# Substitutions in a minibinder against an archaeal methyltransferase

The target is methylated-DNA--[protein]-cysteine S-methyltransferase from Archaeoglobus sp.

Target sequence: MFSIFWNGMYFNVVARERVKRAFFSKNPVFGYEKSELSEKVERYFRGERVEFDCDFELDLPDFTVRVLERTKEIPYGEITTYGRLAEELGTSPRAIGRALGRNPVPVLIPCHRVVSRRGIGGYSEGIEIKKALLRLEGVELP

Starting minibinder: QEERERLFQEAMDALQELMYALEKLEKILENPQDDDDDDDEEDYEEKIAEYMRMLIKAAEAADKIFKMLISNQ

This is the structural model for those sequences.
């Protein structure tokens, strides 16, 4: 596990063999283990184009996992909408929003790249963090 | 010795799960209006219940570890 300081807070990743949790907080997690993933996360927060390909421990309903797996495919610096994902997966935009809100590993599974047609949409880590992530990736916000 | 190391590892896992659940609950309580995009008060309550269940599960795991550490003395 490791913590990376960015935007006045810590981005934390909890992993054993697979990545279990990621989250922002004022305090770092216990311990630090340098790894290929920790170096990729550091590069990402420096503004480099990075794609995450780590293994995740997703103890979630099948539908939620399908939404998260599709979300992993959204490229760096690109966005889509809840509606477009809903159409692709044969469901409603509200169901997509609920599934994305249960993402245990934000940033690594880039749910911040899914926005509303009317605006930025919600984010479980907070709207200001979502805005900062999109700006980091070079996405212009309305 | 090996069992004590396993129990220590389980204690650290339980502590990390407790901290994670508390962080998520704090964010939900600090941002009650972020649910306006979803406009579903049941979704807000369901998120709180999910993290409360996680917190309780982690606390039960910690209690089990304490009982095992005491019995292994």
């Amino acid at each position: 596990m490791f913590s990376i300081f960015w935007n006045g807070m810590y981005f934390n990743v909890v992993a054993r063999e697979r990545v279990k949790r990621a989250f922002f907080s004022k305090n770092p997690v216990f311990g630090y283990e340098k790894s290929e993933l920790s170096e990729k996360v550091e590069r990402y927060f420096r503004g480099e184009r990075v794609e995450f390909d780590c293994d995740f421990e997703l103890d979630l309903p099948d539908f939620t996992v399908r939404v998260l797996e599709r979300t992993k495919e959204i490229p760096y610096g690109e966005i889509t909408t809840y509606g477009r994902l809903a159409e692709e997966l044969g469901t409603s935009p509200r169901a997509i929003g609920r599934a994305l809100g249960r993402n245990p590993v934000p940033v690594l599974i880039p749910c911040h790249r899914v926005v509303s047609r009317r605006g930025i949409g919600g984010y479980s880590e907070g709207i200001e963090i979502k805005k900062a992530l999109l700006r980091l990736e070079g996405v212009e916000l309305p | 010795q090996e069992e004590r190391e396993r129990l220590f590892q389980e204690a650290m896992d339980a502590l990390q799960e407790l901290m994670y659940a508390l962080e998520k609950l704090e964010k939900i309580l600090e941002n009650p209006q972020d649910d306006d995009d979803d406009d579903d008060e049941e979704d807000y309550e369901e998120k709180i219940a999910e993290y409360m269940r996680m917190l309780i599960k982690a606390a039960e795991a910690a209690d089990k570890i304490f009982k095992m550490l005491i019995s292994n003395q």

All structures, and all gains, losses and neutral effects described here, are computed rather than measured.

## Round 1: Gln9Asp/Asp40Leu

Gln9Asp/Asp40Leu is predicted to be neutral, so the starting design remains the template. In the binder's first helix, Gln9 rests against target Arg16, which the shorter aspartate only grazes. In the binder's loop, leucine gives up the salt bridge from Asp40 to target Arg94. Neither original contact appears essential.

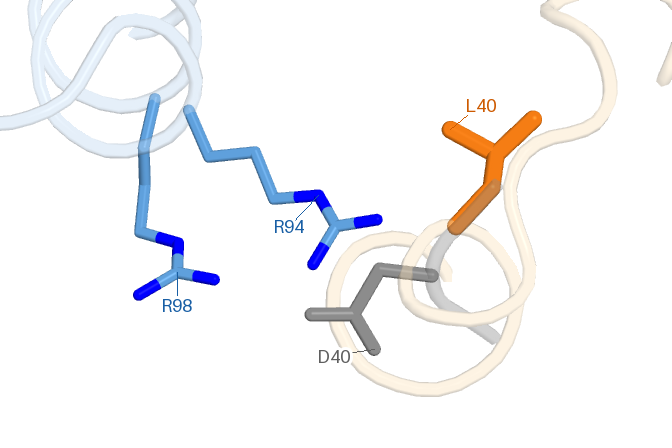
Asp40Leu near target Arg94 and Arg98, with the old side chain gray, the new one orange and target residues blue. These views use one predicted model apiece and draw its polar contacts as dashes; the text goes by what most predictions agree on, which may be fewer bonds.

## Round 2: Glu46Ser/Met54Glu

With Glu46Ser/Met54Glu, the modelled interaction gets weaker. Both positions lie in the binder's second helix, where Glu46 pairs with target Arg98 and Met54 brushes target Arg21. Serine cannot form that salt bridge, but the variant has no reliable placement, and either substitution could be responsible.

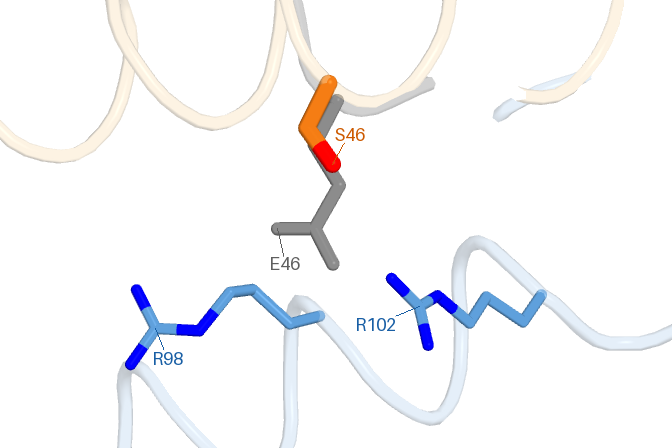
Glu46Ser beside target Arg98 and Arg102.

## Round 3: Glu17Phe/Asp43Tyr

Glu17Phe/Asp43Tyr underperforms in silico, leaving the binding mode uncertain. In the template, first-helix Glu17 forms salt bridges with target Lys20 and Arg21, and second-helix Asp43 with target Arg98. Uncharged rings probably suit these basic patches less well than carboxylates do.

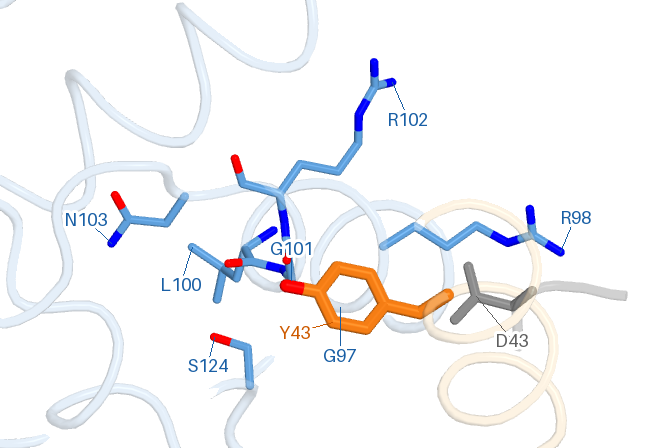
Asp43Tyr, overlaid on the template's pose, near target Arg98, Gly101 and Arg102.

## Round 4: Glu17Lys

Predicted affinity falls with Glu17Lys alone, and the binder can no longer be placed with confidence. Lysine would bring a positive charge to where glutamate paired with target Lys20 and Arg21, so repulsion likely replaces attraction.

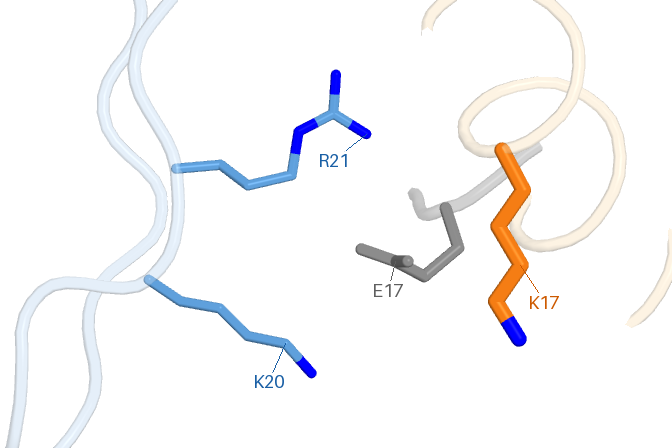
Glu17Lys beside target Lys20 and Arg21.

## Round 5: Glu17Phe/Asp37Ala

Glu17Phe/Asp37Ala is predicted to be deleterious. Binder Asp37, in the loop, has no lasting target contact to lose, whereas phenylalanine again removes the charge facing target Lys20 and Arg21. Position 17 is the likelier cause, though the variant yields no dependable structure of the complex.

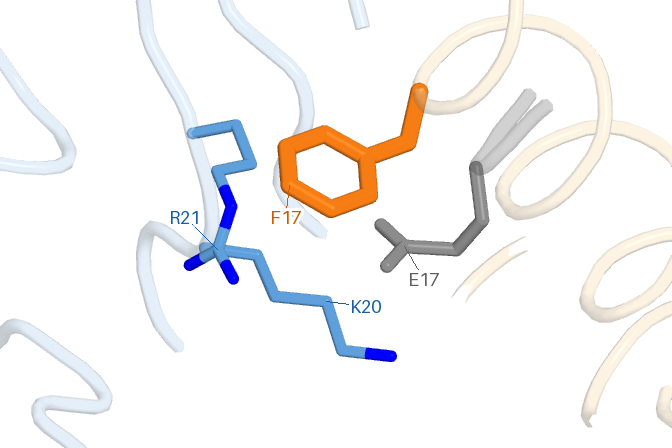
Glu17Phe beside target Lys20 and Arg21.

## Round 6: Asp37Phe/Met54Glu

For Asp37Phe/Met54Glu the predicted effect is negative, and the docking is unresolved. The template's contacts explain little, since binder Asp37 has no stable partner and Met54 only skims target Arg21. Met54Glu recurs from round 2, which casts suspicion on it without isolating it.

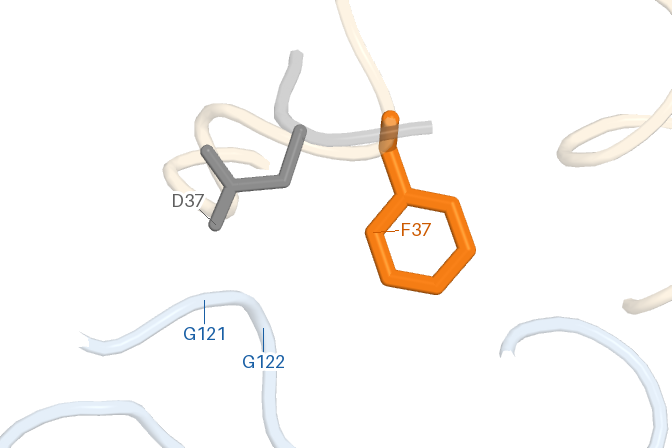
Asp37Phe, overlaid on the template's pose, near target Gly121 and Gly122.

## Round 7: Leu15Val/Asp34Ile

Leu15Val/Asp34Ile leaves predicted affinity about level, and the template stands. Neither leucine nor valine at first-helix position 15 engages the target consistently here. Isoleucine loses the glancing contact of loop residue Asp34 with target Gly126 and Ile127, while binder Glu23 gains contact with target Ser25.

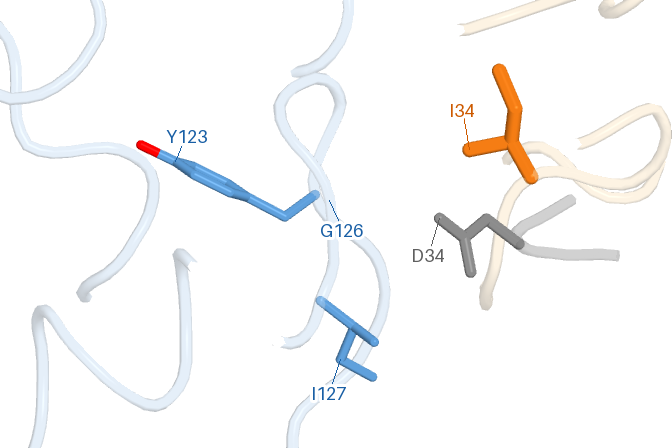
Asp34Ile near target Tyr123, Gly126 and Ile127.

## Round 8: Glu23Asn

Glu23Asn outperforms the template in silico and replaces it. Asparagine at this first-helix position keeps glutamate's contact with target Phe23 and adds a hydrogen bond to the backbone of target Phe24. A short, neutral amide can both donate and accept hydrogen bonds, which plausibly suits the exposed main chain of this strand.

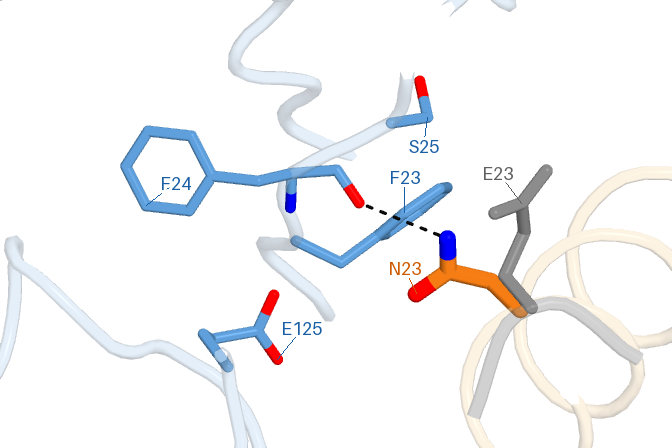
Glu23Asn with target Phe23, Phe24, Ser25 and Glu125.

## Round 9: Glu17Asp/Asp37Glu

The modelled interaction weakens with Glu17Asp/Asp37Glu, and no trustworthy pose emerges. Binder Glu17 pairs with target Lys20 and Arg21, while Asp37 just reaches target Arg94. Both substitutions conserve charge, so side-chain length may matter, but the contacts do not establish where.

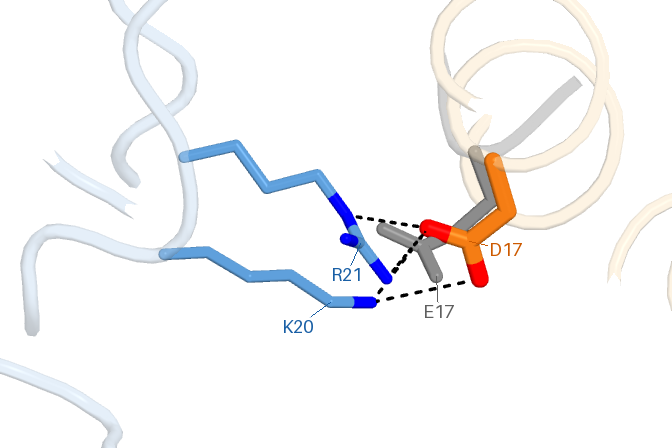
Glu17Asp beside target Lys20 and Arg21.

## Round 10: Gln9Arg/Gln16Asn

Predicted affinity rises with Gln9Arg/Gln16Asn, which becomes the template. Binder Arg9 retains the contact with target Arg16 and adds a hydrogen bond involving the backbone. Where binder Gln16 lay against target Met1 and Phe30, Asn16 meets Val29 and Phe30 and hydrogen-bonds to the Phe30 backbone.

Binder Met12 and Leu15 now also touch target Phe30, and Met19 touches target Phe23. The first helix seems to sit more snugly on these aromatic residues, although the credit cannot be divided between the substitutions.

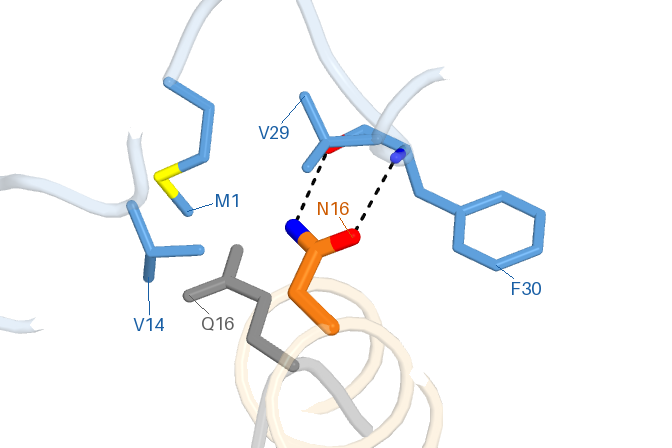
Gln16Asn among target Met1, Val14, Val29 and Phe30.

## Round 11: Asp36Lys/Asp40Gly

The predicted effect of Asp36Lys/Asp40Gly is negligible, and the pair is not kept. In the binder's loop, Lys36 grazes target Gly122 where aspartate had no partner, and glycine loses the faint contact of Asp40 with target Arg94. Binder Asp34 settles against target Ile127. As in round 1, Asp40 appears dispensable.

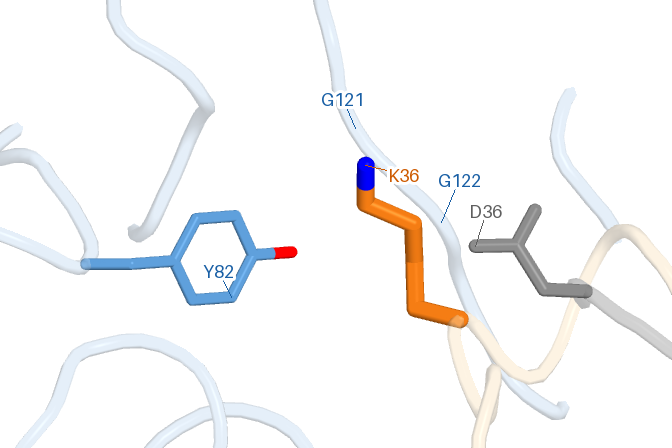
Asp36Lys near target Tyr82, Gly121 and Gly122, with the old binder overlaid on the new pose.

## Round 12: Arg9Gln/Tyr20Asp

Arg9Gln/Tyr20Asp is predicted to be strongly deleterious, with no well-defined complex. The reversion removes the residue that hydrogen-bonds with target Arg16, but earlier templates docked with Gln9. Suspicion therefore falls more on binder Tyr20, whose ring lies against target Arg21 and Phe23, a surface that a small carboxylate could hardly cover.

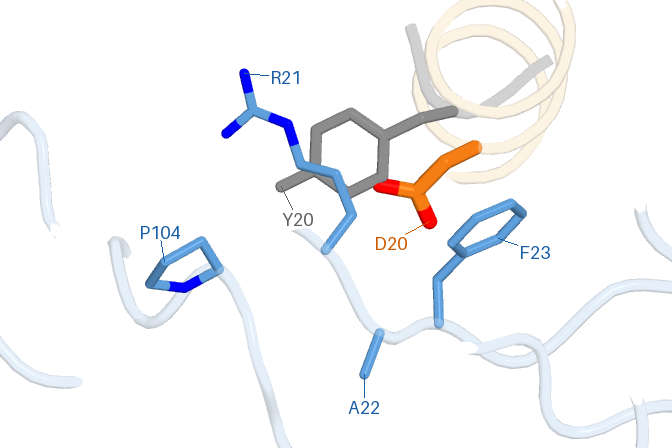
Tyr20Asp, overlaid on the template's pose, near target Arg21, Ala22, Phe23 and Pro104.

## Round 13: Asp39Glu

Asp39Glu performs on a par with the template in silico and is not adopted. This binder loop position makes no persistent target contact with either acid, so the extra methylene has little to act on.

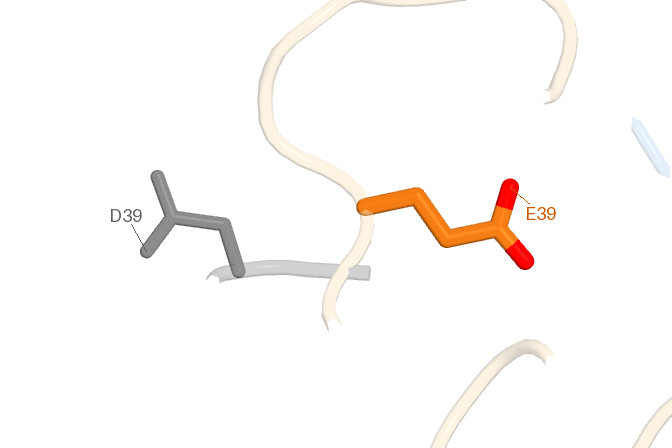
Asp39Glu, with the old binder overlaid on the new pose and no target residue close enough to draw.

## Round 14: Tyr20Met/Asn23Asp

Predicted affinity falls sharply with Tyr20Met/Asn23Asp, and the binder's position becomes uncertain. Methionine lacks the flat ring that tyrosine lays against target Arg21 and Phe23. Aspartate lacks the amide donor of binder Asn23, which hydrogen-bonds to the target Phe24 backbone. Either loss could matter, but both large drops so far involve replacing Tyr20.

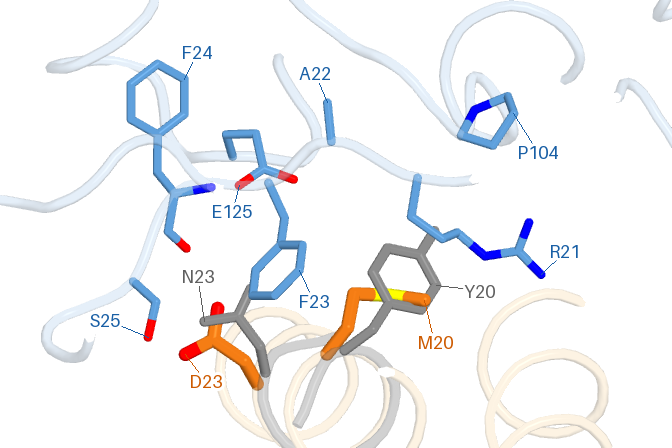
Tyr20Met/Asn23Asp near target Arg21, Phe23, Phe24 and Glu125.

## Round 15: Asp36Thr/Lys47Arg

Asp36Thr/Lys47Arg is predicted to be beneficial and is carried forward. Neither original residue holds a steady target contact. Binder Thr36 now lightly touches target Tyr82, Gly97 and Gly122. In the second helix, Arg47 hydrogen-bonds to the target Gly101 backbone and lies against target Arg102.

This brings like charges together, but binder Asp43 and Glu46 gain salt bridges to target Arg102 that may offset the repulsion. Arg47 makes the more substantial contacts, though it is not tested alone.

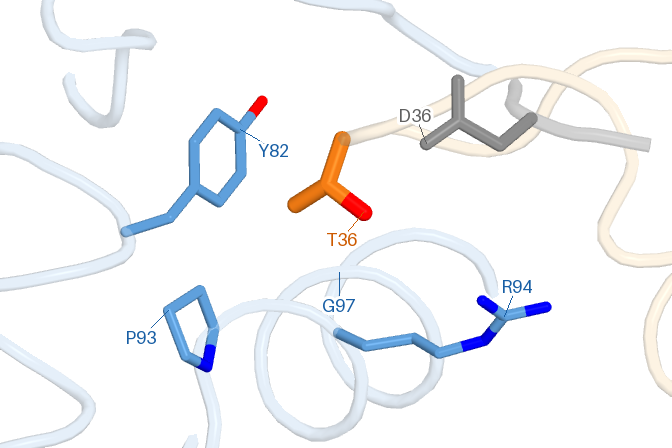
Asp36Thr near target Tyr82, Pro93, Arg94 and Gly97, with the old binder overlaid on the new pose.

## Round 16: Glu17Asp/Arg47Glu

The modelled interaction gets much weaker with Glu17Asp/Arg47Glu. Binder Asp17 keeps glutamate's salt bridge to target Arg21 and also pairs with Lys20, whereas Glu47 loses arginine's hold on target Gly101 and Arg102. Binder Met19, Lys24 and Asp43 also lose contacts with target Phe30, Ser124 and Arg102, respectively.

The contacts implicate position 47, suggesting that backbone hydrogen bonding matters more there than opposite charge. However, Glu17Asp also appears in the weaker variant of round 9 and may contribute.

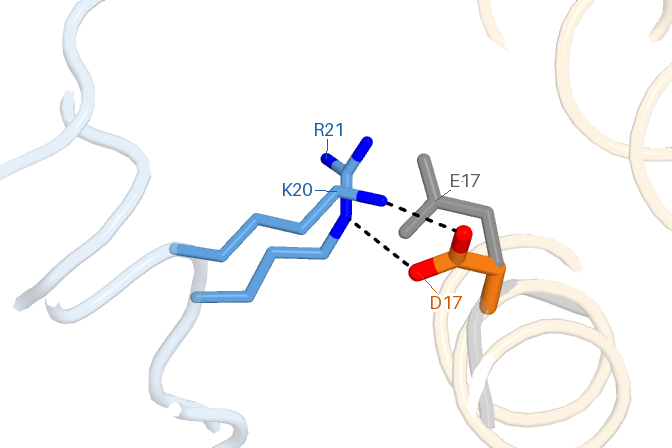
Glu17Asp beside target Lys20 and Arg21.

## Round 17: Met12Ile/Asp37Tyr

With Met12Ile/Asp37Tyr the modelled interaction gets stronger, and this variant becomes the template. Binder Ile12 preserves methionine's contact with target Phe30. Tyr37 nestles against target Tyr82, Pro93, Arg94 and Gly97, where aspartate had no stable partner. Nearby, binder Asp34 meets target Ile127, Asp35 meets target Ser124, and Asp38 pairs with target Arg94.

The ring may anchor the acidic loop, but its effect is not separated from that of Ile12. Phenylalanine here belonged to a weaker variant in round 6, although with Met54Glu and on an earlier template.

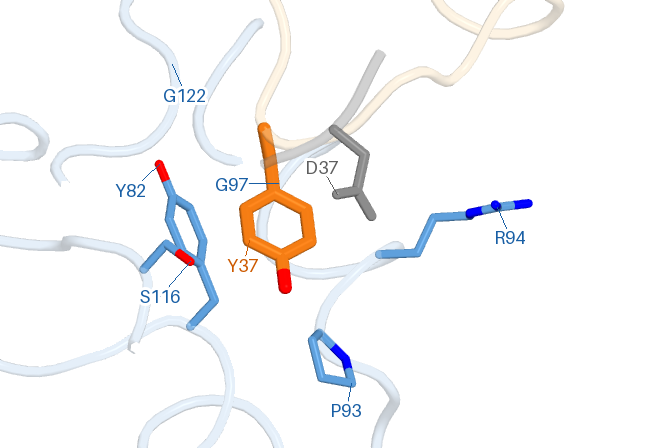
Asp37Tyr among target Tyr82, Pro93, Arg94 and Gly97.

## Round 18: Asp39Glu/Ala61Asp

Asp39Glu/Ala61Asp underperforms the template in silico. Binder Glu39 gains only a marginal contact with target Arg94, and second-helix position 61 stays off the interface. Salt bridges to target Arg94 and Arg98 shift from binder Asp38 and Asp40 to Asp43. Because Asp39Glu alone was neutral earlier, Ala61Asp is the likelier cause, perhaps because aspartate supports a helix less well than alanine.

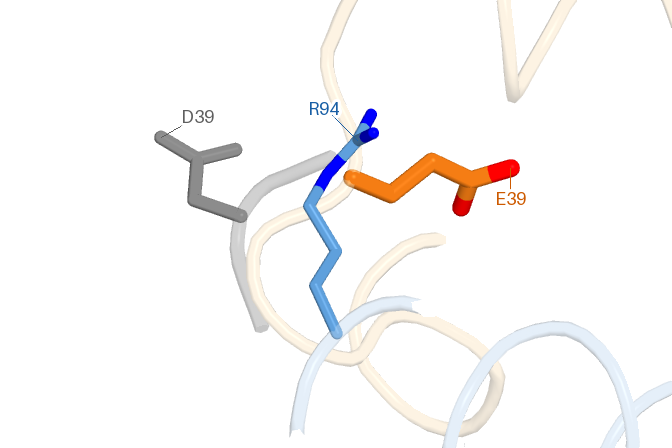
Asp39Glu near target Arg94.

## The final design

The best design is the template from round 17, carrying Gln9Arg/Met12Ile/Gln16Asn/Glu23Asn/Asp36Thr/Asp37Tyr/Lys47Arg. It far outperforms the starting design in silico, and its interface is predicted with confidence.

Final sequence: QEERERLFREAIDALNELMYALNKLEKILENPQDDTYDDDEEDYEERIAEYMRMLIKAAEAADKIFKMLISNQ

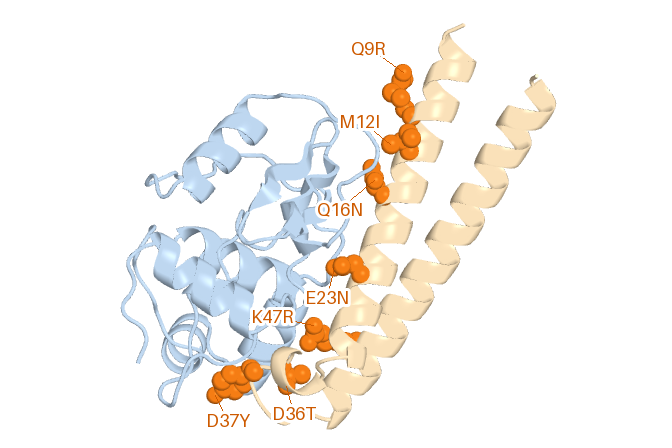
The final complex, with the target pale blue, the binder pale orange and side chains that differ from the start as orange spheres.

## What the predictions favor

Along the binder's first helix, the predictions favor Tyr20 against target Arg21 and Phe23, and nonpolar residues at 12, 15 and 19 around target Phe30. Short amides at binder positions 16 and 23 hydrogen-bond to the backbones of target Phe30 and Phe24, with Asn23 the only gain isolated by a single substitution. Binder Glu17 complements target Arg21, Arg9 and Asp13 engage target Arg16, and Lys24 and Lys27 pair with target Glu125.

In the binder's loop and second helix, the favored arrangement sets Tyr37 against target Tyr82 and Pro93, and Arg47 at the target Gly101 backbone. Acids at binder positions 38, 42, 43, 46 and 50 face target Arg94, Arg98 and Arg102, while positions 34, 39 and 40 tolerate the changes tried.

The predictions argue most directly against a positive charge at binder position 17. Paired substitutions also caution against any other replacement tried for Glu17, against losing Tyr20, and against acids at 23, 47, 54 or 61. Although much of this target surface is basic, the predictions favor well-placed rings and backbone hydrogen bonds over simply adding negative charge.